Student: The target is an OmpA/MotB domain-containing protein from Rhodanobacteraceae.

Target sequence: MVIELRGVHFQFDRPRPGQTDINGILDKPIADSVAILKQAADTLKRYPNTEIKIDGYTDSIGSQAYNLKLSERRAEFVKNYLVNHGVAESQIIGTKGYGKLDPVASNATAEGRAQNRRIEFKVENPGQMGQ

Starting minibinder: DPVDEGDLEELRRALKDFKAAVERNPGDAELFADFERAVGLYQANWMALDEGDPDQAVLARYVREVRRLIRRYRRRMAQ

Predicted starting complex, target first:
Amino acid sequence: MVIELRGVHFQFDRPRPGQTDINGILDKPIADSVAILKQAADTLKRYPNTEIKIDGYTDSIGSQAYNLKLSERRAEFVKNYLVNHGVAESQIIGTKGYGKLDPVASNATAEGRAQNRRIEFKVENPGQMGQ
Amino acid sequence: DPVDEGDLEELRRALKDFKAAVERNPGDAELFADFERAVGLYQANWMALDEGDPDQAVLARYVREVRRLIRRYRRRMAQ
Repeated sequence: MVIELRGVHFQFDRPRPGQTDINGILDKPIADSVAILKQAADTLKRYPNTEIKIDGYTDSIGSQAYNLKLSERRAEFVKNYLVNHGVAESQIIGTKGYGKLDPVASNATAEGRAQNRRIEFKVENPGQMGQ
Repeated sequence: DPVDEGDLEELRRALKDFKAAVERNPGDAELFADFERAVGLYQANWMALDEGDPDQAVLARYVREVRRLIRRYRRRMAQ
């Protein structure tokens, strides 16, 4: 069975350093990213041999230098959430921010920018079905 | 009168409103350019504060300019 984890989306310019309030950080209108992240935690706990990388991204607004830091913070926020919700730290083999690189939608529209404010999960070692 | 995180959080709230105005007026290139510049200056302040020894004169100038751009868009939206 192939394990796929849906990405989560972020509010504009969130999180700030040290911010942990999930409802102030994740974007709800595009997809229920809070529910998606909770489901990701449950999936990873069910499949403990699955290893992932977490890649962070931003929309095009602002400088790449700032957006590298923001996207790194997004990836680290997701890692910390998963670990704090019972995912073994060893299952998260990397976090990296890419700033405004590799958009998945047009940065010319509000909807496209919201789609670009995201993290992606990269599943490296799909585990067996949980038992 | 040093620039601090509270000043920048106040600006972030105002920039959220600015963003909404831009999105209600997607063909207004001047409004979007002003918004992009305002966000850039706001971000430069955060980066300087994170470095731990910011030049307060530079930060104050950038905050003043962000506030000016906010006032400009508000006047534009009121007309």

Tutor: All structures and changes in binding discussed here are computed predictions rather than measurements.

Student: The first step makes D17E and Y73F in the binder. What happens?

Tutor: Predicted binding is improved, and the pair is carried forward. Neither position, in helices 1 and 3 respectively, has a steady target contact before or after. Elsewhere, binder R12 gains a hydrogen bond to target Q11, and binder R12 and L15 now pack against target F12. The substitutions may act indirectly on how helix 1 sits, but neither can be credited alone.

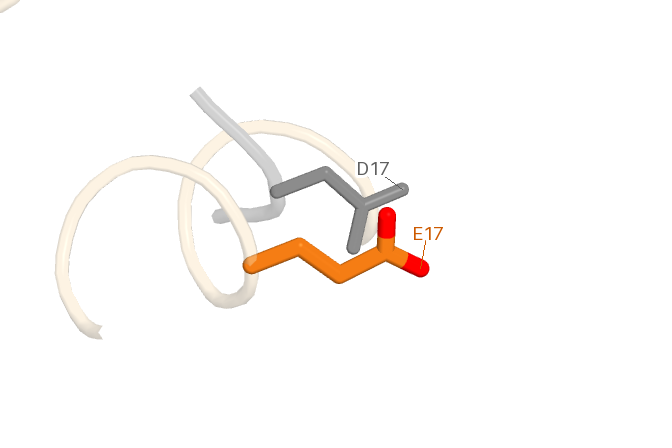
Binder D17E has no target residue near enough to draw; close-ups show old side chains in gray, new ones in orange and target residues in blue. Throughout, dashed lines are the polar contacts of just the one model drawn; the discussion ignores those that don't recur across predictions.

Student: What about E9Q with E51D?

Tutor: That pair is predicted to be severely damaging and is dropped. Binder E9, in helix 1, forms a salt bridge with target R14, whereas neutral glutamine finds no steady partner. Binder D51, in a loop, only grazes target K69. The newly gained contacts with target Q11 and F12 also vanish, so the salt bridge may help hold helix 1 in place.

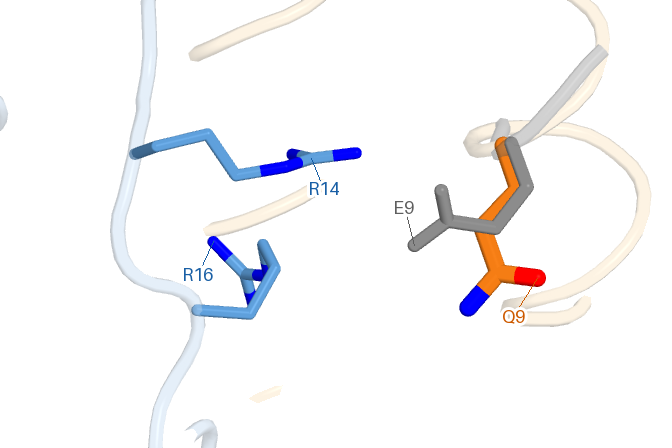
Binder E9Q is shown with target R14 and R16.

Student: How do L15I, K19R and V22W fare, all in helix 1?

Tutor: Predicted binding is greatly reduced. Binder I15 still rests on target F12. Binder R19 reaches it too, while keeping a positive charge near target R117. The bulky binder W22 packs against target I61 and R113, but binder F32 loses those same partners, and binder R12 loses its bond to target Q11. Tryptophan may be displacing a well-seated neighbor.

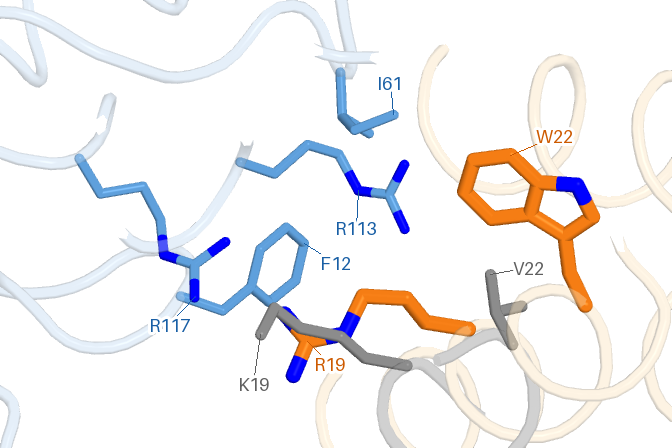
Binder K19R and V22W are shown with target F12, I61, R113 and R117.

Student: And E9M with Q43H?

Tutor: They are computed to be strongly unfavorable. Methionine cannot make the salt bridge to target R14. In helix 2, binder H43 keeps glutamine's packing on target G62 and Y66 and its hydrogen bond to the S63 backbone, but loses the bond to N67, perhaps because a ring is less adaptable. The salt bridge from binder D50 to target R16 goes too. Either substitution could be responsible.

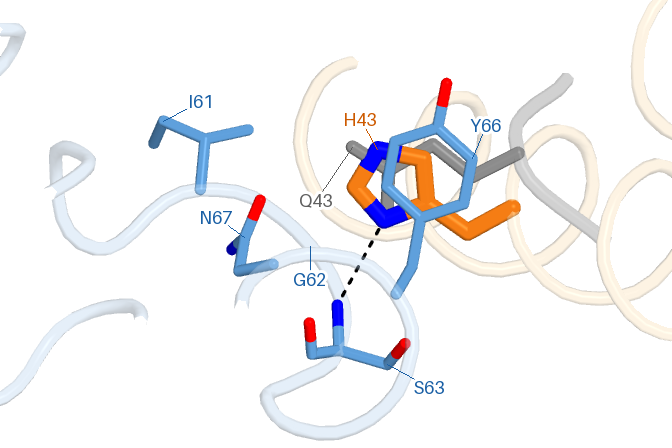
Binder Q43H is shown with target I61, G62, S63, Y66 and N67.

Student: Suppose we combine E9Y, Q43V and W46Q.

Tutor: Predicted binding falls sharply, and the binder cannot be placed reliably on the target. We can only consider what is removed: the charge facing target R14, the amide bonding to target S63 and N67, and the broad ring in helix 2 that lies against target R16 and Y66.

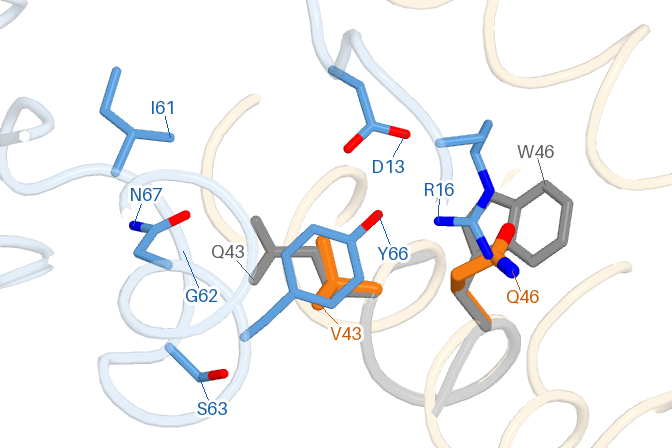
Binder Q43V and W46Q, overlaid on the earlier pose, are shown with target residues including R16, S63, Y66 and N67.

Student: What comes of F18W, D50E and V66T?

Tutor: These are predicted to be advantageous, and they join D17E and Y73F in the best design so far. Binder positions 18, in helix 1, and 66, in helix 3, make no steady target contact in either form. Binder E50, in helix 2, keeps aspartate's salt bridge to target R16. Its extra length might ease that pairing, but the contacts do not explain the gain or single out a substitution.

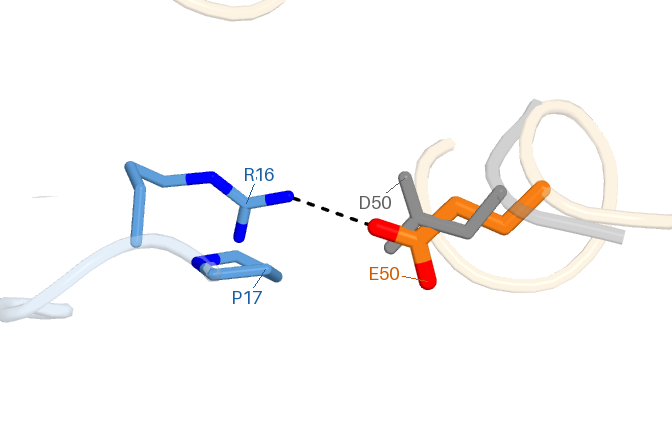
Binder D50E is shown with target R16 and P17.

Student: Starting from that design, what do E9K, E23K and Y42L do?

Tutor: They are computed to be highly unfavorable, leaving no trustworthy pose. Binder position 9 turns positive where it paired with target R14. So does position 23, further along helix 1, which rested on target A110 near R113. In helix 2, leucine lacks the hydroxyl with which binder Y42 can hydrogen-bond to target D13. Repulsion and that lost bond are both plausible causes.

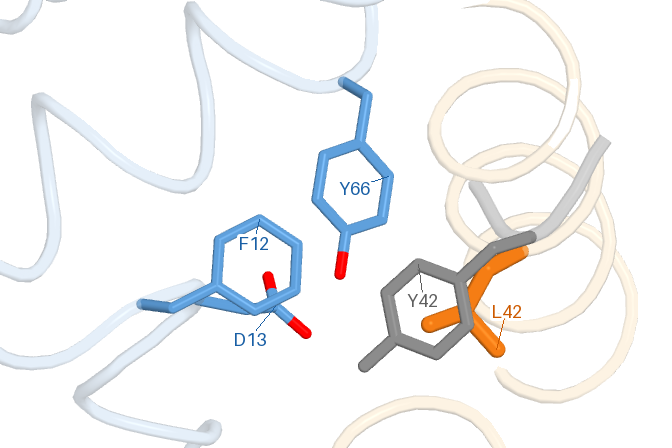
Binder Y42L, overlaid on the earlier pose, is shown with target F12, D13 and Y66.

Student: How about A20E with E65K?

Tutor: Predicted binding is reduced, so both are left behind. These binder positions, in helices 1 and 3, have no steady target contact before or after. Binder R12 loses its hydrogen bond to target Q11, but the contacts do not reveal why.

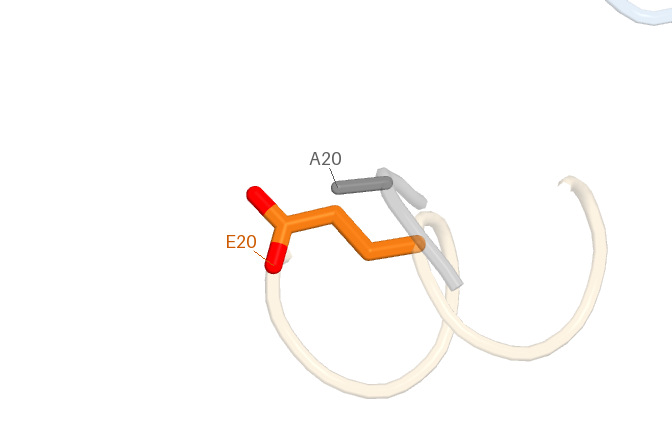
Binder A20E is shown with no target residue close enough to draw.

Student: What if helix 1 takes R12I, K16I and K19Q?

Tutor: The set is predicted to be damaging. Binder R12 hydrogen-bonds to target Q11 and the F12 backbone, and packs against F12 and R14 despite the latter's like charge. Isoleucine, with no polar group, merely leans on target D13. Binder I16 packs on target F12, which lysine only brushed, and binder Q19 removes a positive charge near target R117. Those apparent gains may not repay the lost hydrogen bonds.

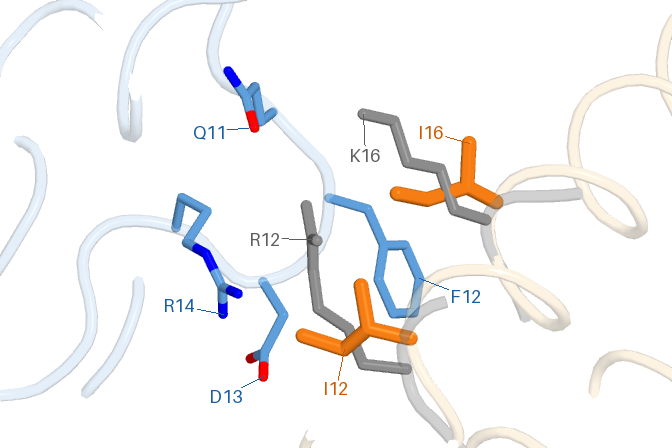
Binder R12I and K16I are shown with target Q11, F12, D13 and R14.

Student: And R12M, V22W and F32E together?

Tutor: Here predicted binding is heavily reduced. Binder M12 packs on target F12 and D13 without arginine's hydrogen bonds. Binder W22 again covers target I61 and R113, while E32 in helix 2 gives up phenylalanine's hold on them; a carboxylate is a poor partner for isoleucine. Binder E23 gains a salt bridge to target R113, but binder L15 leaves target F12 and binder Q43 loses target N67. The blame cannot be apportioned.

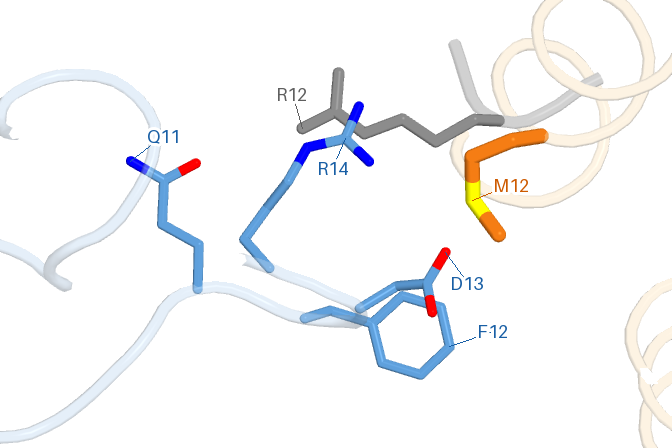
Binder R12M is shown with target Q11, F12, D13 and R14.

Student: What does A20E do alongside E23Y?

Tutor: The combination is computed to be very unfavorable. Binder Y23 rests on target A110 as glutamate did, and binder E20 still has no steady partner. The bond from binder R12 to target Q11 disappears again. Removing an acid near the target's arginines may hurt, although A20E also appears in an earlier setback.

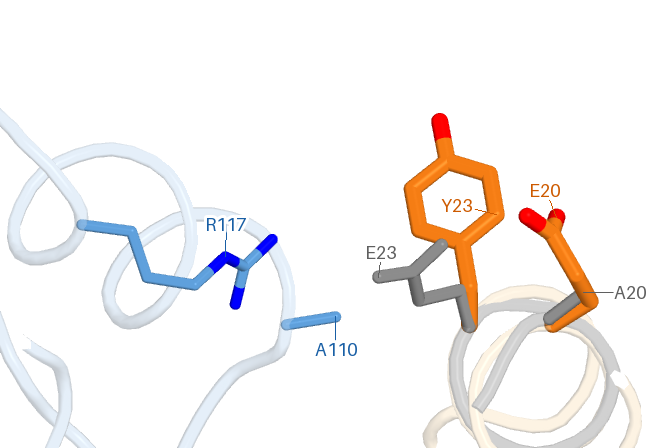
Binder E23Y and A20E are shown with target A110 and R117.

Student: Consider R12K, L15P and F35Y.

Tutor: They are predicted to be deeply damaging, and the binder's placement becomes uncertain. Lysine keeps the charge of binder R12 but has fewer hydrogen-bond donors. Proline probably distorts helix 1 where binder L15 meets target F12. Tyrosine adds a polar hydroxyl where binder F35, in helix 2, packs against target I61. Any of these could contribute.

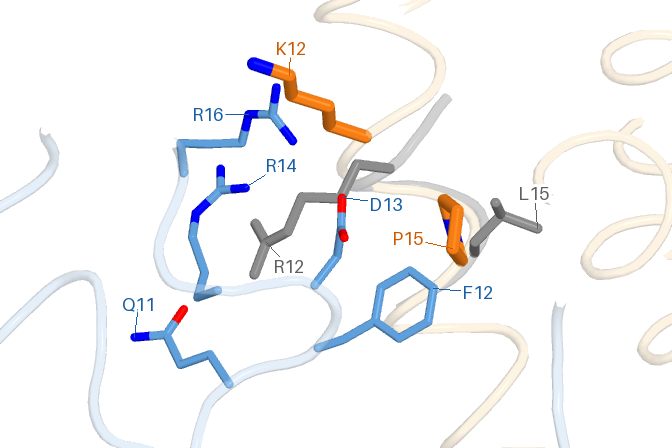
Binder R12K and L15P, overlaid on the earlier pose, are shown with target Q11, F12, D13, R14 and R16.

Student: What follows from E23K with Q43A?

Tutor: Predicted binding drops steeply, with no dependable pose. Lysine again brings positive charge near target R113. Alanine is too short to reproduce binder Q43's packing on target G62 and Y66, and has no side-chain group for bonding to S63 or N67.

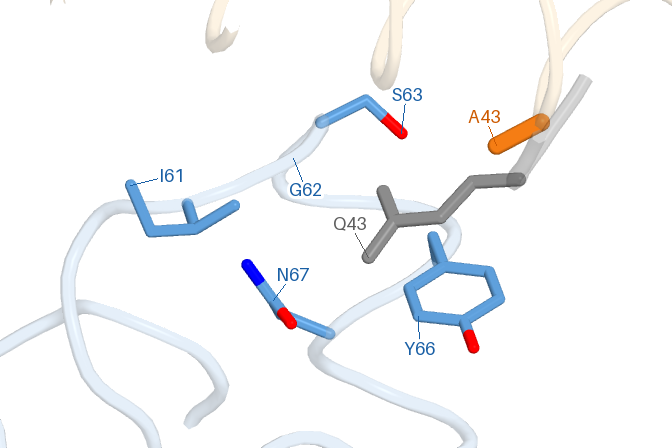
Binder Q43A is shown with target I61, G62, S63, Y66 and N67.

Student: And R13A, E23D and A60E?

Tutor: They are predicted to be tolerated, with about the same result, so the best design so far stands. Binder positions 13, in helix 1, and 60, in helix 3, make no steady target contact either way. Binder D23 stays on target A110 and adds a salt bridge to R113. An acid seems to suit this spot, though the added bridge brings no evident net benefit.

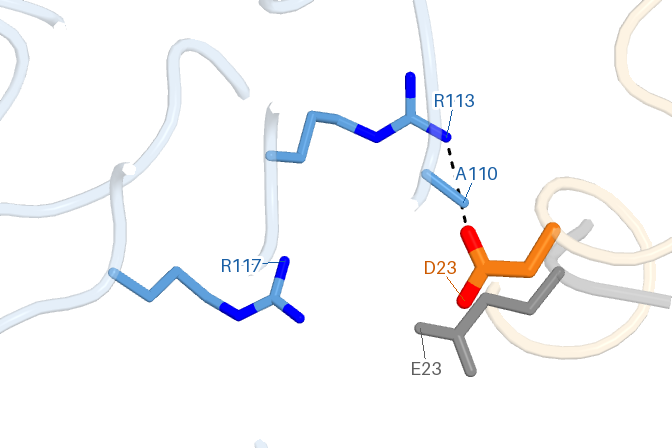
Binder E23D is shown with target A110, R113 and R117.

Student: What about E23D with V3I and E50D?

Tutor: Predicted binding is reduced by a wide margin, and the pose shifts. Binder position 3, in a loop, remains without a steady partner. Binder D23 now loses target A110, binder D50 loses target R16, and binder R12 and L15 lose contacts around target Q11 and F12. Aspartate has made its contact at each position before, so shortening both acids together may be the difficulty.

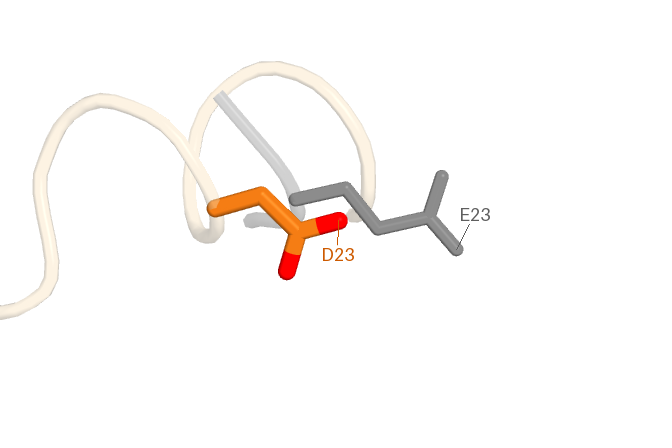
Binder E23D is shown with the old binder overlaid on the new pose and no target residue near enough to draw.

Student: And V3I with A60E?

Tutor: Predicted binding is essentially unchanged, and the pair is not adopted. Neither binder position has a steady target contact before or after. Since V3I is tolerated here, the acid substitutions look the likelier cause of the previous step's loss.

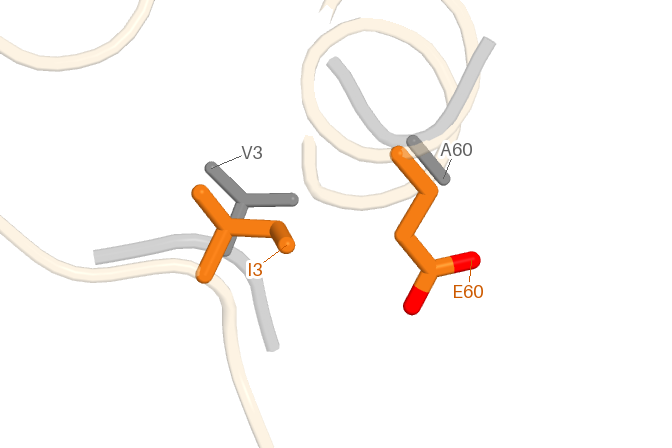
Binder V3I and A60E are shown with no target residue within drawing range.

Student: Which design is best overall?

Tutor: The one carrying D17E, F18W, D50E, V66T and Y73F. Its predicted binding is greatly improved over the start, and its interface is modelled with confidence.

Its sequence is: DPVDEGDLEELRRALKEWKAAVERNPGDAELFADFERAVGLYQANWMALEEGDPDQAVLARYVRETRRLIRRFRRRMAQ

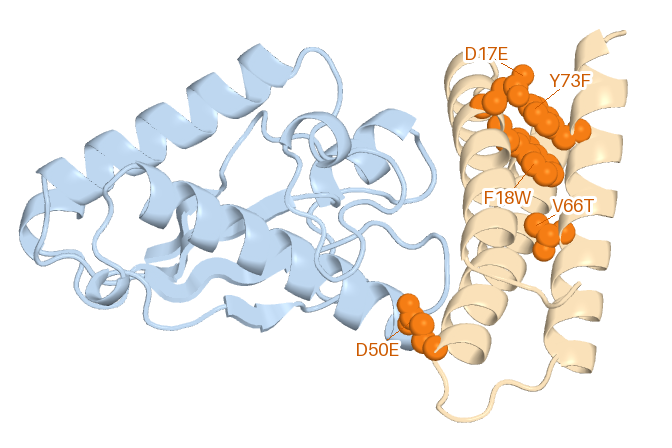
The final complex shows the target in pale blue, the binder in pale orange and the side chains that differ from the start as orange spheres.

Student: So what does this target want from a binder?

Tutor: The predictions favor acids facing its arginine-rich loops and helix: binder E9 at target R14, binder E50 at target R16, and an acid at binder position 23 beside target A110 and R113. They favor hydrophobic cover for target F12 and I61, supplied by binder L15, F32, F35 and V39, with binder W46 and M47 against target Y66. They also favor particular hydrogen bonds, from binder R12 to target Q11 and F12, binder Y42 to target D13, and binder Q43 to target S63 and N67.

In the binder, they argue against neutral or positive residues at 9 and 23, replacing R12 or Q43, tryptophan at 22, glutamate at 20, proline at 15, and shortening the acids at 23 and 50 together. Every substitution comes in a group, so these individual preferences remain inferences. Positions without target contacts also deserve attention, since both predicted improvements include them.